# Interface mutations in a minibinder against the SurA PpiC domain

The target was the PpiC domain of the chaperone SurA from Vibrio parahaemolyticus serotype O3:K6.

Target sequence: TVQYKIGHIQLRFTDGQDKSEVEAQAKALVKKLNDGADFTEMAYTYSKGPKALQGGDWGWMRKEEMPTIFADQIKMQNKGSIIGPFRSGVGFHILKIED

Starting binder sequence: SYEAKLYSIADIMTYEASEYLEGLDGENINLSEDEAVEKMVKAFRKYQKRAGSLNPSFAKEFQAIIEKRLLALKKKAGPPGARVTDRFIARIRQ

Folding the sequences together gives this model.
């Protein structure tokens, strides 16, 4: 059974904030992560997600065990990659998929 | 333990529901109320099936846990979230 180790960063919209600013912030963070920035440190610094204080670490999960909004973004070719940013009603999300 | 796994599944469902409910803010909405209800019901059935595969009695226990948690989330919700929560609970009781 295929399992994915999931790191997650959530950048939340704030009242009155331009959504394009949050999107730009999310895109810049993805670039930093792709350039080698430490995912755990970035999650501690920026994430408002439920695992932010654990460095964004959701642990090992099969696709049917994880939140649907994560599962919908994951394909086999994404192992070892940064996924995102992708939008939900609350903000933008970034996933790290480890082997 | 199987009980710890049941509550882990419930935590994930609760998070996913909160995403849909918080996303109903009128200026930022990606989801209609109808879409949120459908997504919540679909997620619920998926997680309920996972809980039941651990122990058949967990399907019923999972529903009770989720109803209680969603009623707690409703207390913090504005009117769209409260309506979606009521519709969701009615659907899963069928």
């Amino acid at each position: 059974t295929v399992q994915y180790k999931i790191g997650h960063i959530q950048l939340r919209f704030t009242d009155g904030q331009d959504k394009s600013e949050v999107e730009a912030q999310a895109k810049a963070l993805v670039k930093k992560l792709n350039d080698g920035a430490d995912f755990t440190e970035m999650a501690y610094t920026y994430s408002k997600g439920p695992k932010a204080l654990q460095g964004g670490d959701w642990g090992w999960m099969r696709k049917e065990e994880m939140p649907t909004i994560f599962a919908d973004q994951i394909k086999m070719q994404n192992k070892g990659s940064i996924i995102g940013p992708f939008r939900s009603g609350v903000g933008f999300h970034i996933l790290k998929i480890e082997d | 333990s199987y009980e710890a796994k049941l509550y882990s599944i419930a935590d994930i469902m609760t998070y996913e529901a909160s995403e849909y409910l918080e996303g109903l803010d009128g200026e930022n909405i990606n989801l209609s109320e109808d879409e949120a209800v459908e997504k919540m019901v679909k997620a619920f059935r998926k997680y309920q099936k996972r809980a039941g595969s651990l122990n058949p009695s967990f399907a019923k226990e999972f529903q009770a846990i989720i109803e209680k948690r969603l009623l707690a989330l409703k207390k913090k919700a504005g009117p769209p979230g409260a309506r979606v929560t009521d519709r969701f609970i009615a659907r899963i009781r069928q």

All structures and binding outcomes here were computed, so "stronger" and "weaker" describe the quality of a predicted interface that no experiment has checked.

## Helix 1 and the loop after it

The first trial made the mutation E19→L in binder helix 1, and the result was expected to be a stronger binder than the start. The glutamate had hydrogen bonded to target Q10 and S88 while lying against I69 and V90. Leucine gave up the hydrogen bonds and kept the nonpolar contacts, which suggested that this spot suited a hydrocarbon better than a partly buried charge.

Elsewhere, binder E27 gained a salt bridge to target K19 and a backbone hydrogen bond to target R87, binder N28 met target F13, and binder K46 lost its hydrogen bond to target T68. This design became the incumbent, the base for further mutations.

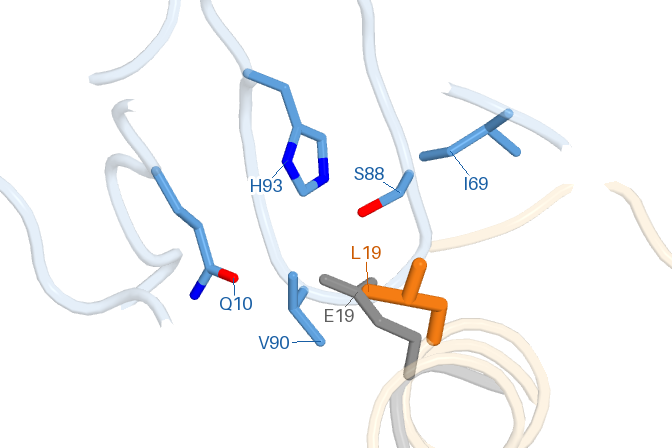
E19→L, with the old side chain in gray, the new one in orange, and target Q10, I69, S88, V90 and H93 in blue. Dashes in these pictures mark polar contacts in a single prediction; a bond that most other predictions lack is treated as absent in the text.

Pairing E22→G in helix 1 with N28→M in the loop left predicted binding about the same. Glycine removed the salt bridge to target R12 and most of the contact with V90. Methionine lost the asparagine's hydrogen bond to target K19 but stayed against F13 and K19, reached R87 and F92, and made a backbone hydrogen bond to R87. A loss at one site may have offset a gain at the other, though the trial could not separate them. Neither mutation was kept.

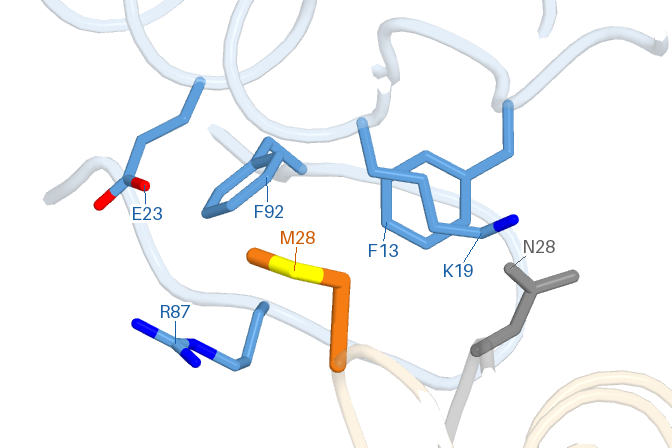
N28→M, with the old binder overlaid on the new pose, near target F13, K19, E23, R87 and F92.

With E27→G in the loop and A36→V in helix 2, the design was expected to be neither stronger nor weaker, so the incumbent stayed. Glycine gave up the salt bridge to target K19 and the backbone hydrogen bond to R87, while binder position 36 had no lasting target contact with either side chain. The E27 interactions therefore looked dispensable.

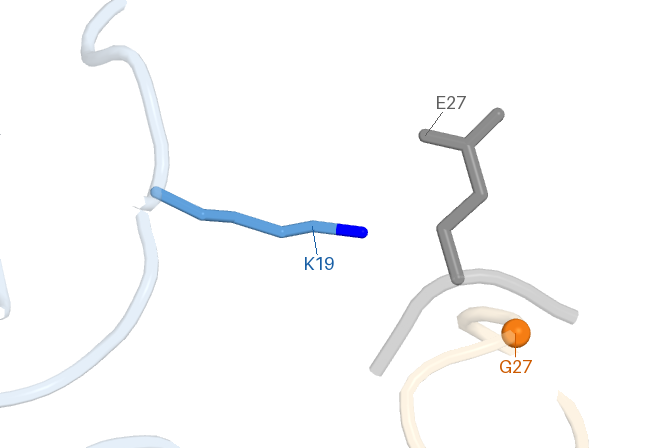
E27→G beside target K19.

## The middle of helix 1

E16→L was expected to give a far weaker binder. The glutamate had rested on target P67 and T68, hydrogen bonding to the backbone and side chain of T68. Leucine's side chain cannot accept hydrogen bonds, so a polar anchor was probably lost. The variant could not be placed reliably on the target, leaving no new contacts to interpret, and it was dropped.

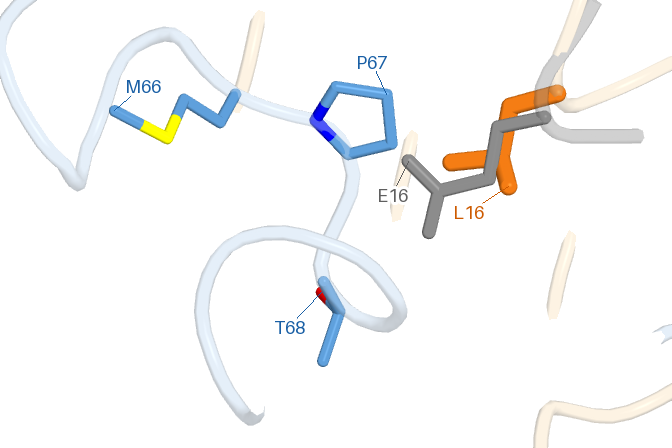
E16→L with target M66, P67 and T68.

An aromatic residue at the same site, E16→F, was predicted to make a much weaker binder than the incumbent. The ring lay against target W58, M61, M66, P67 and F70, but the bonds to T68 were gone and the binder shifted. Its I12 and Y15 left target P67 and its L19 left target I69, although Y15 and L19 found other contacts. Taken with the leucine result, this suggested that hydrophobic contact could not replace the hydrogen bonds that positioned the helix. E16 stayed.

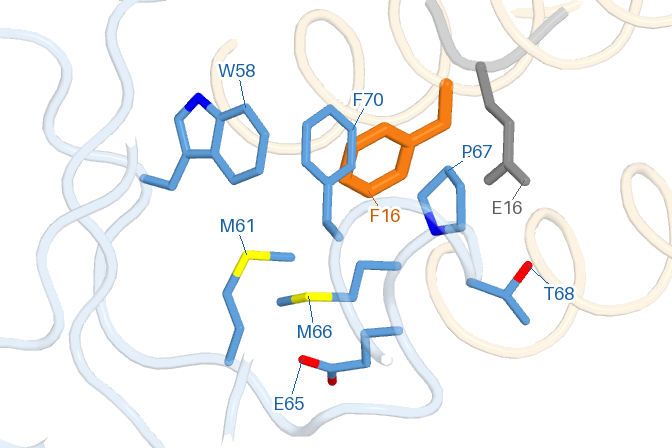
E16→F among target W58, M61, M66, P67, T68 and F70.

Next came Y15→F, for which the expectation was a far weaker binder. Tyrosine had hydrogen bonded to target Q10, with its ring against P50, W58 and P67. Phenylalanine kept those ring contacts and added target H8 and F70, but had no hydroxyl to offer Q10. Since that hydroxyl is the only difference between the residues, its hydrogen bond was the likeliest explanation. Y15 was retained.

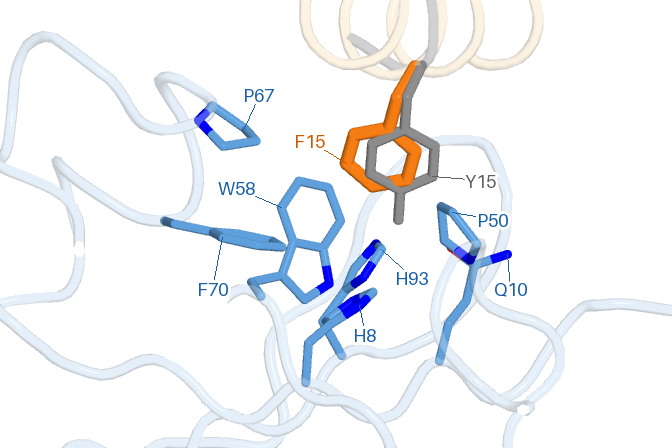
Y15→F surrounded by target H8, Q10, P50, W58, P67, F70 and H93.

## Helix 2 and the C-terminal end of helix 1

In helix 2, R50→H made little difference to expected binding. Arginine had formed a salt bridge with target E65 while sitting near the positive charge of target R62. Histidine still touched E65 but had neither the salt bridge nor the close like charge. The lost attraction and the relieved repulsion may have cancelled, and the incumbent kept R50.

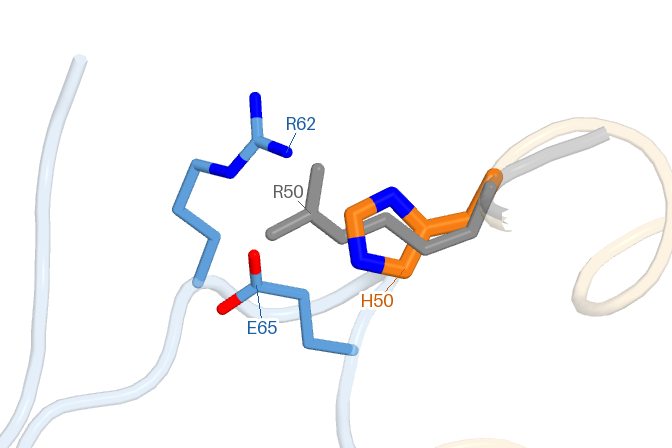
R50→H near target R62 and E65.

A weaker binder was expected from G23→Q in helix 1. Glycine had only grazed target G89, whereas glutamine pressed against it. Binder E22 lost its salt bridge to target R12, and binder E27 lost its links to target K19 and R87. A side chain this close to the target loop probably displaced its neighbours, so G23 remained.

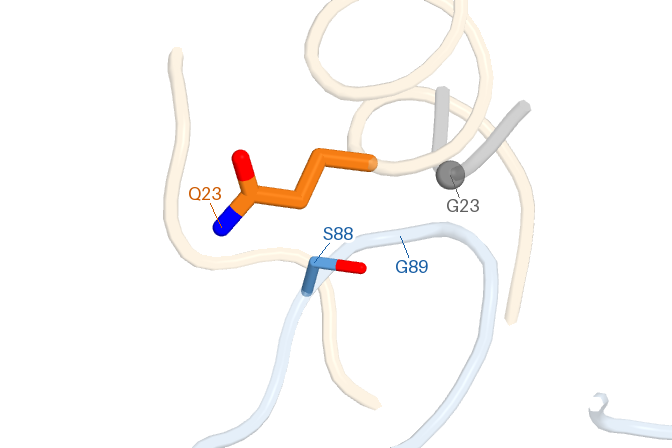
G23→Q next to target S88 and G89.

The trial of K46→R in helix 2 produced what was expected to be a stronger binder. Lysine had touched target E64 and hydrogen bonded to the backbone of M66. Arginine preserved these interactions and added hydrogen bonds to the target's E64 backbone and to T68. Its guanidinium group can donate in several directions at once, which plausibly suited this run of acceptors. Binder E27 again lost its links to the target, another sign that they were not essential. R46 joined L19 in the incumbent.

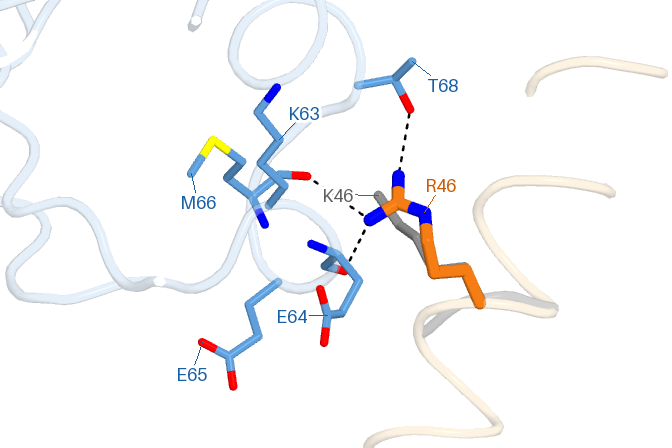
K46→R alongside target K63, E64, E65, M66 and T68.

From that incumbent, R46→N was predicted to weaken binding. Asparagine held on to the backbone of target E64 but no longer bonded to M66 or T68. Across lysine, arginine and asparagine, the site seemed to favor a side chain that combined long reach with a broad donor group. Arginine stayed.

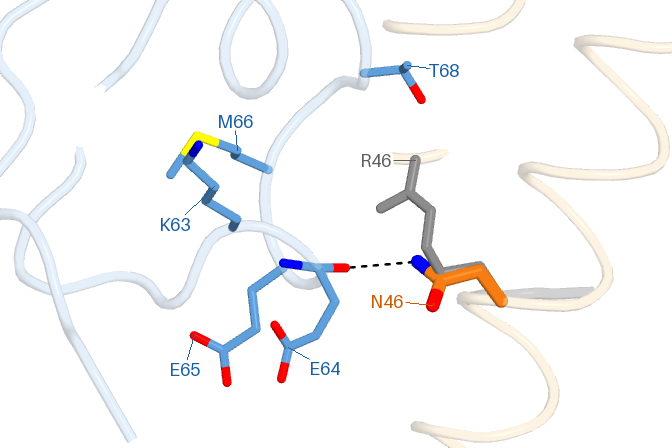
R46→N with target K63, E64, E65, M66 and T68.

Shortening an acid in helix 1, E22→D, was expected to yield a weaker binder. Aspartate touched target G89 and V90 but lacked the salt bridge to R12, presumably because it could not reach. Glycine had lost the same bridge with no net penalty, but it had come with N28→M, which may have compensated. The incumbent kept E22.

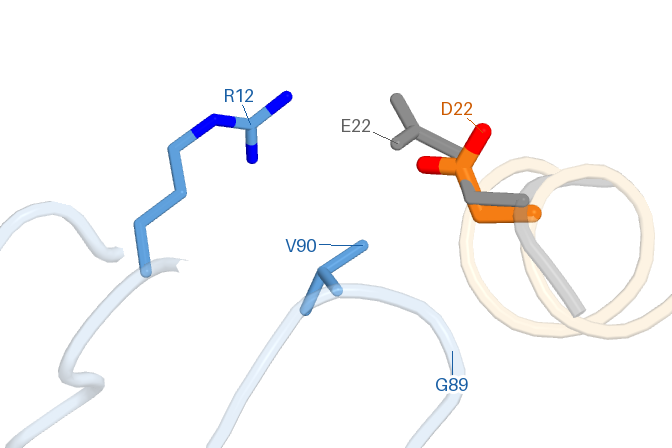
E22→D near target R12, G89 and V90.

Back in helix 2, the Y47→R variant was expected to be a weaker binder. Like tyrosine, arginine hydrogen bonded to the backbone of target M66. However, the adjacent binder R46 lost its own bond to that backbone and its packing against target E64. Neighbouring arginines may have repelled each other or competed for the same acceptor. A new main-chain hydrogen bond between binder L19 and target G89 did not make up the difference, and the mutation was discarded.

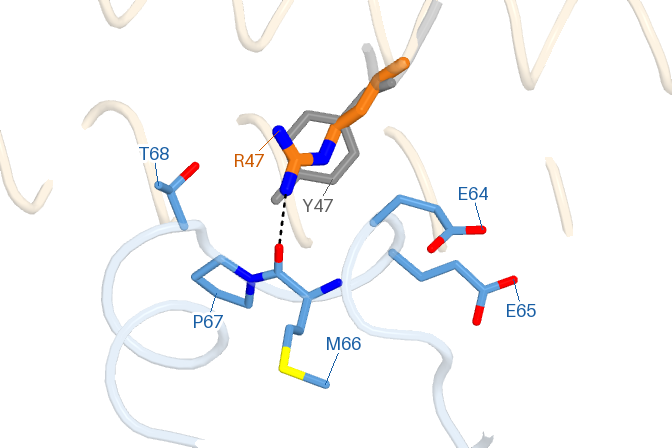
Y47→R beside target E64, E65, M66, P67 and T68.

## Around target W58 and P67

I12→L and Y20→R were made together in helix 1, and the prediction was a far weaker binder. Isoleucine had contacted target W58 and P67, while leucine traded P67 for M61. Binder position 20 only skimmed the target near T68 with either residue, and binder I29 lost contact with target S88 and G89. These modest changes did not clearly explain so large a drop, and neither mutation could be blamed alone. Both were dropped.

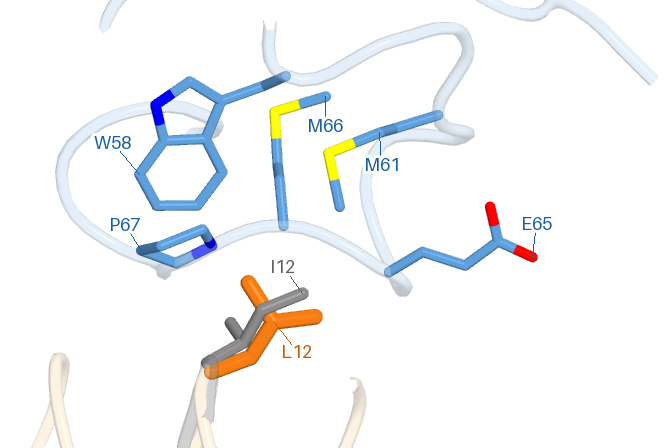
I12→L among target W58, M61, E65, M66 and P67.

Y15→F was then tried on the incumbent carrying R46, where it was again expected to be a much weaker binder. As before, the ring gained target H8 and F70 while the hydrogen bond to Q10 disappeared. The added bonds from helix 2 apparently did not make the hydroxyl expendable, so tyrosine stayed.

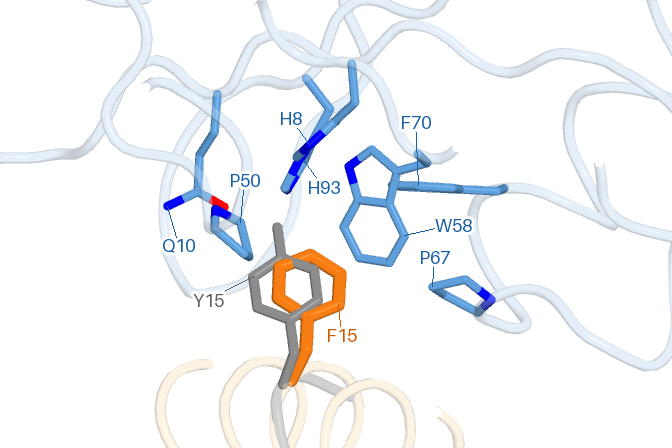
Y15→F with target H8, Q10, P50, W58, P67, F70 and H93.

Replacing the ring with a flexible chain, Y15→M, weakened predicted binding greatly. Methionine offered neither the hydroxyl that had bonded to target Q10 nor the flat surface that had met P50, W58 and P67. No dependable bound arrangement emerged, so this explanation rested on the tyrosine's contacts alone. The incumbent was unchanged.

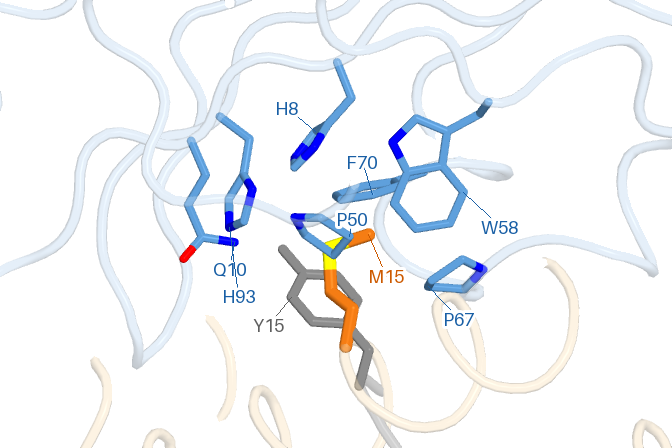
Y15→M shown with target H8, Q10, P50, W58, P67, F70 and H93.

The combination of I12→S in helix 1 and Y47→M in helix 2 was expected to be a stronger binder. Serine left target W58, stayed against P67, added contact with M66 and hydrogen bonded to the backbone of E65. Methionine lost the tyrosine's bond to the target M66 backbone and made only glancing contact. Meanwhile, binder K5 gained a salt bridge to target E65 and a hydrogen bond to the target W60 backbone, while binder Y15 and E16 came off target P67.

A smaller, polar residue at position 12 may have let helix 1 settle so that K5 could engage. Neither mutation was tried alone, however, so the gain belonged to the pair, and both entered the incumbent.

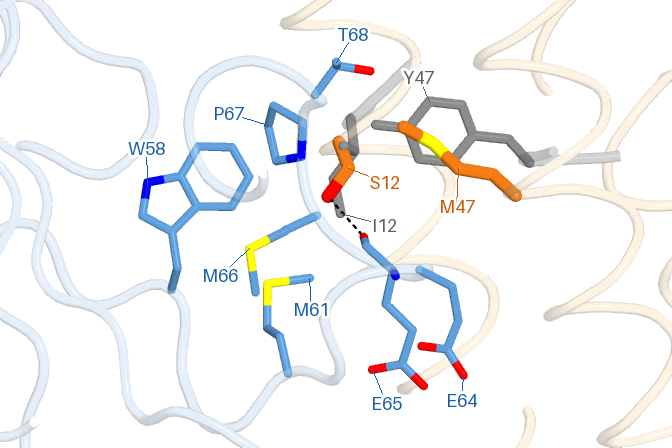
I12→S and Y47→M with target W58, M61, E64, E65, M66, P67 and T68.

Y15→W, together with I29→L in the loop, was expected to make a weaker binder than this new incumbent. Tryptophan kept the contacts with target H8, P50, W58, F70 and H93 and added P67 and I69, but lost the hydrogen bond to Q10. Leucine made fuller contact with target G89. The result fitted the other replacements of Y15, although a contribution from I29→L could not be excluded. Neither was carried forward.

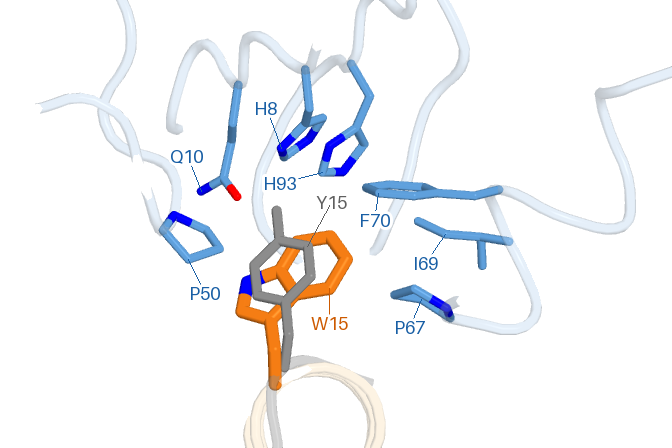
Y15→W among target H8, Q10, P50, P67, I69, F70 and H93.

## Helix 4 and the N-terminal half of helix 1

For A90→E in helix 4, expected binding was essentially unchanged. Neither alanine nor glutamate made persistent contact with the target, so the added charge probably had little to act on. The incumbent kept A90.

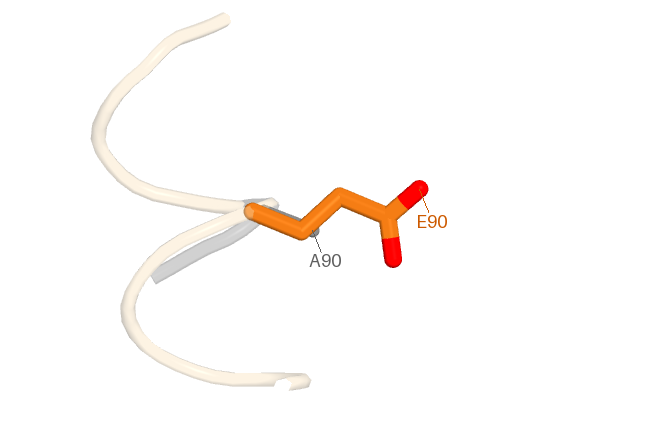
A90→E, with no target residue near enough to be drawn.

The D11→G variant in helix 1 was expected to bind about as well as the incumbent. Aspartate had formed a salt bridge with target K51, and glycine made no stable contact in its place. Salt bridges open to water often contribute little, which may have applied here. The mutation was not adopted.

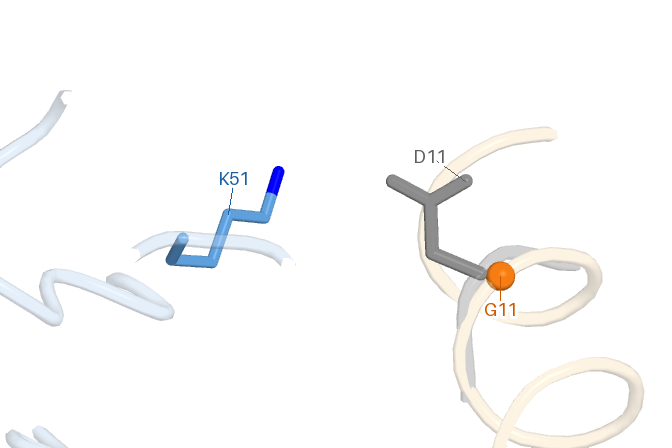
D11→G beside target K51.

## The interface as a whole

The best design carried I12→S, E19→L, K46→R and Y47→M. It was expected to be a far stronger binder than the start, and its interface was predicted with confidence.

Final binder sequence: SYEAKLYSIADSMTYEASLYLEGLDGENINLSEDEAVEKMVKAFRRMQKRAGSLNPSFAKEFQAIIEKRLLALKKKAGPPGARVTDRFIARIRQ

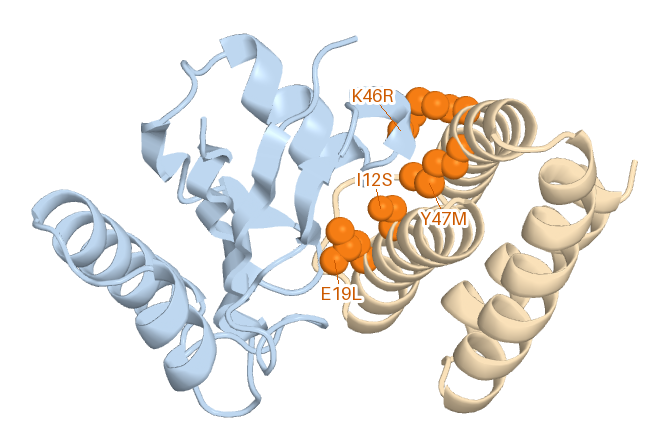
The final complex, with the target in pale blue, the binder in pale orange and the side chains that differ from the start as orange spheres.

The predictions favored a binder anchored by precise hydrogen bonds from helix 1. Position 15 called for tyrosine, with its ring among the target's aromatic residues and its hydroxyl on Q10, and position 16 called for glutamate to hold target T68. Leucine was preferred to glutamate at position 19, against target I69 and V90. Position 22 did better with an acid long enough to reach target R12 than with a shorter one, and position 23 did better as glycine than as glutamine.

Along the target stretch from K63 to T68, the predictions favored arginine at binder position 46 to bond to the backbone, plus serine at 12 and methionine at 47 as a pair. Binder positions 11, 27, 36, 50 and 90 tolerated the changes tried. The moves to avoid were trading the hydrogen bonds of Y15 or E16 for more hydrophobic contact, placing another arginine beside R46, and combining leucine at 12 with arginine at 20.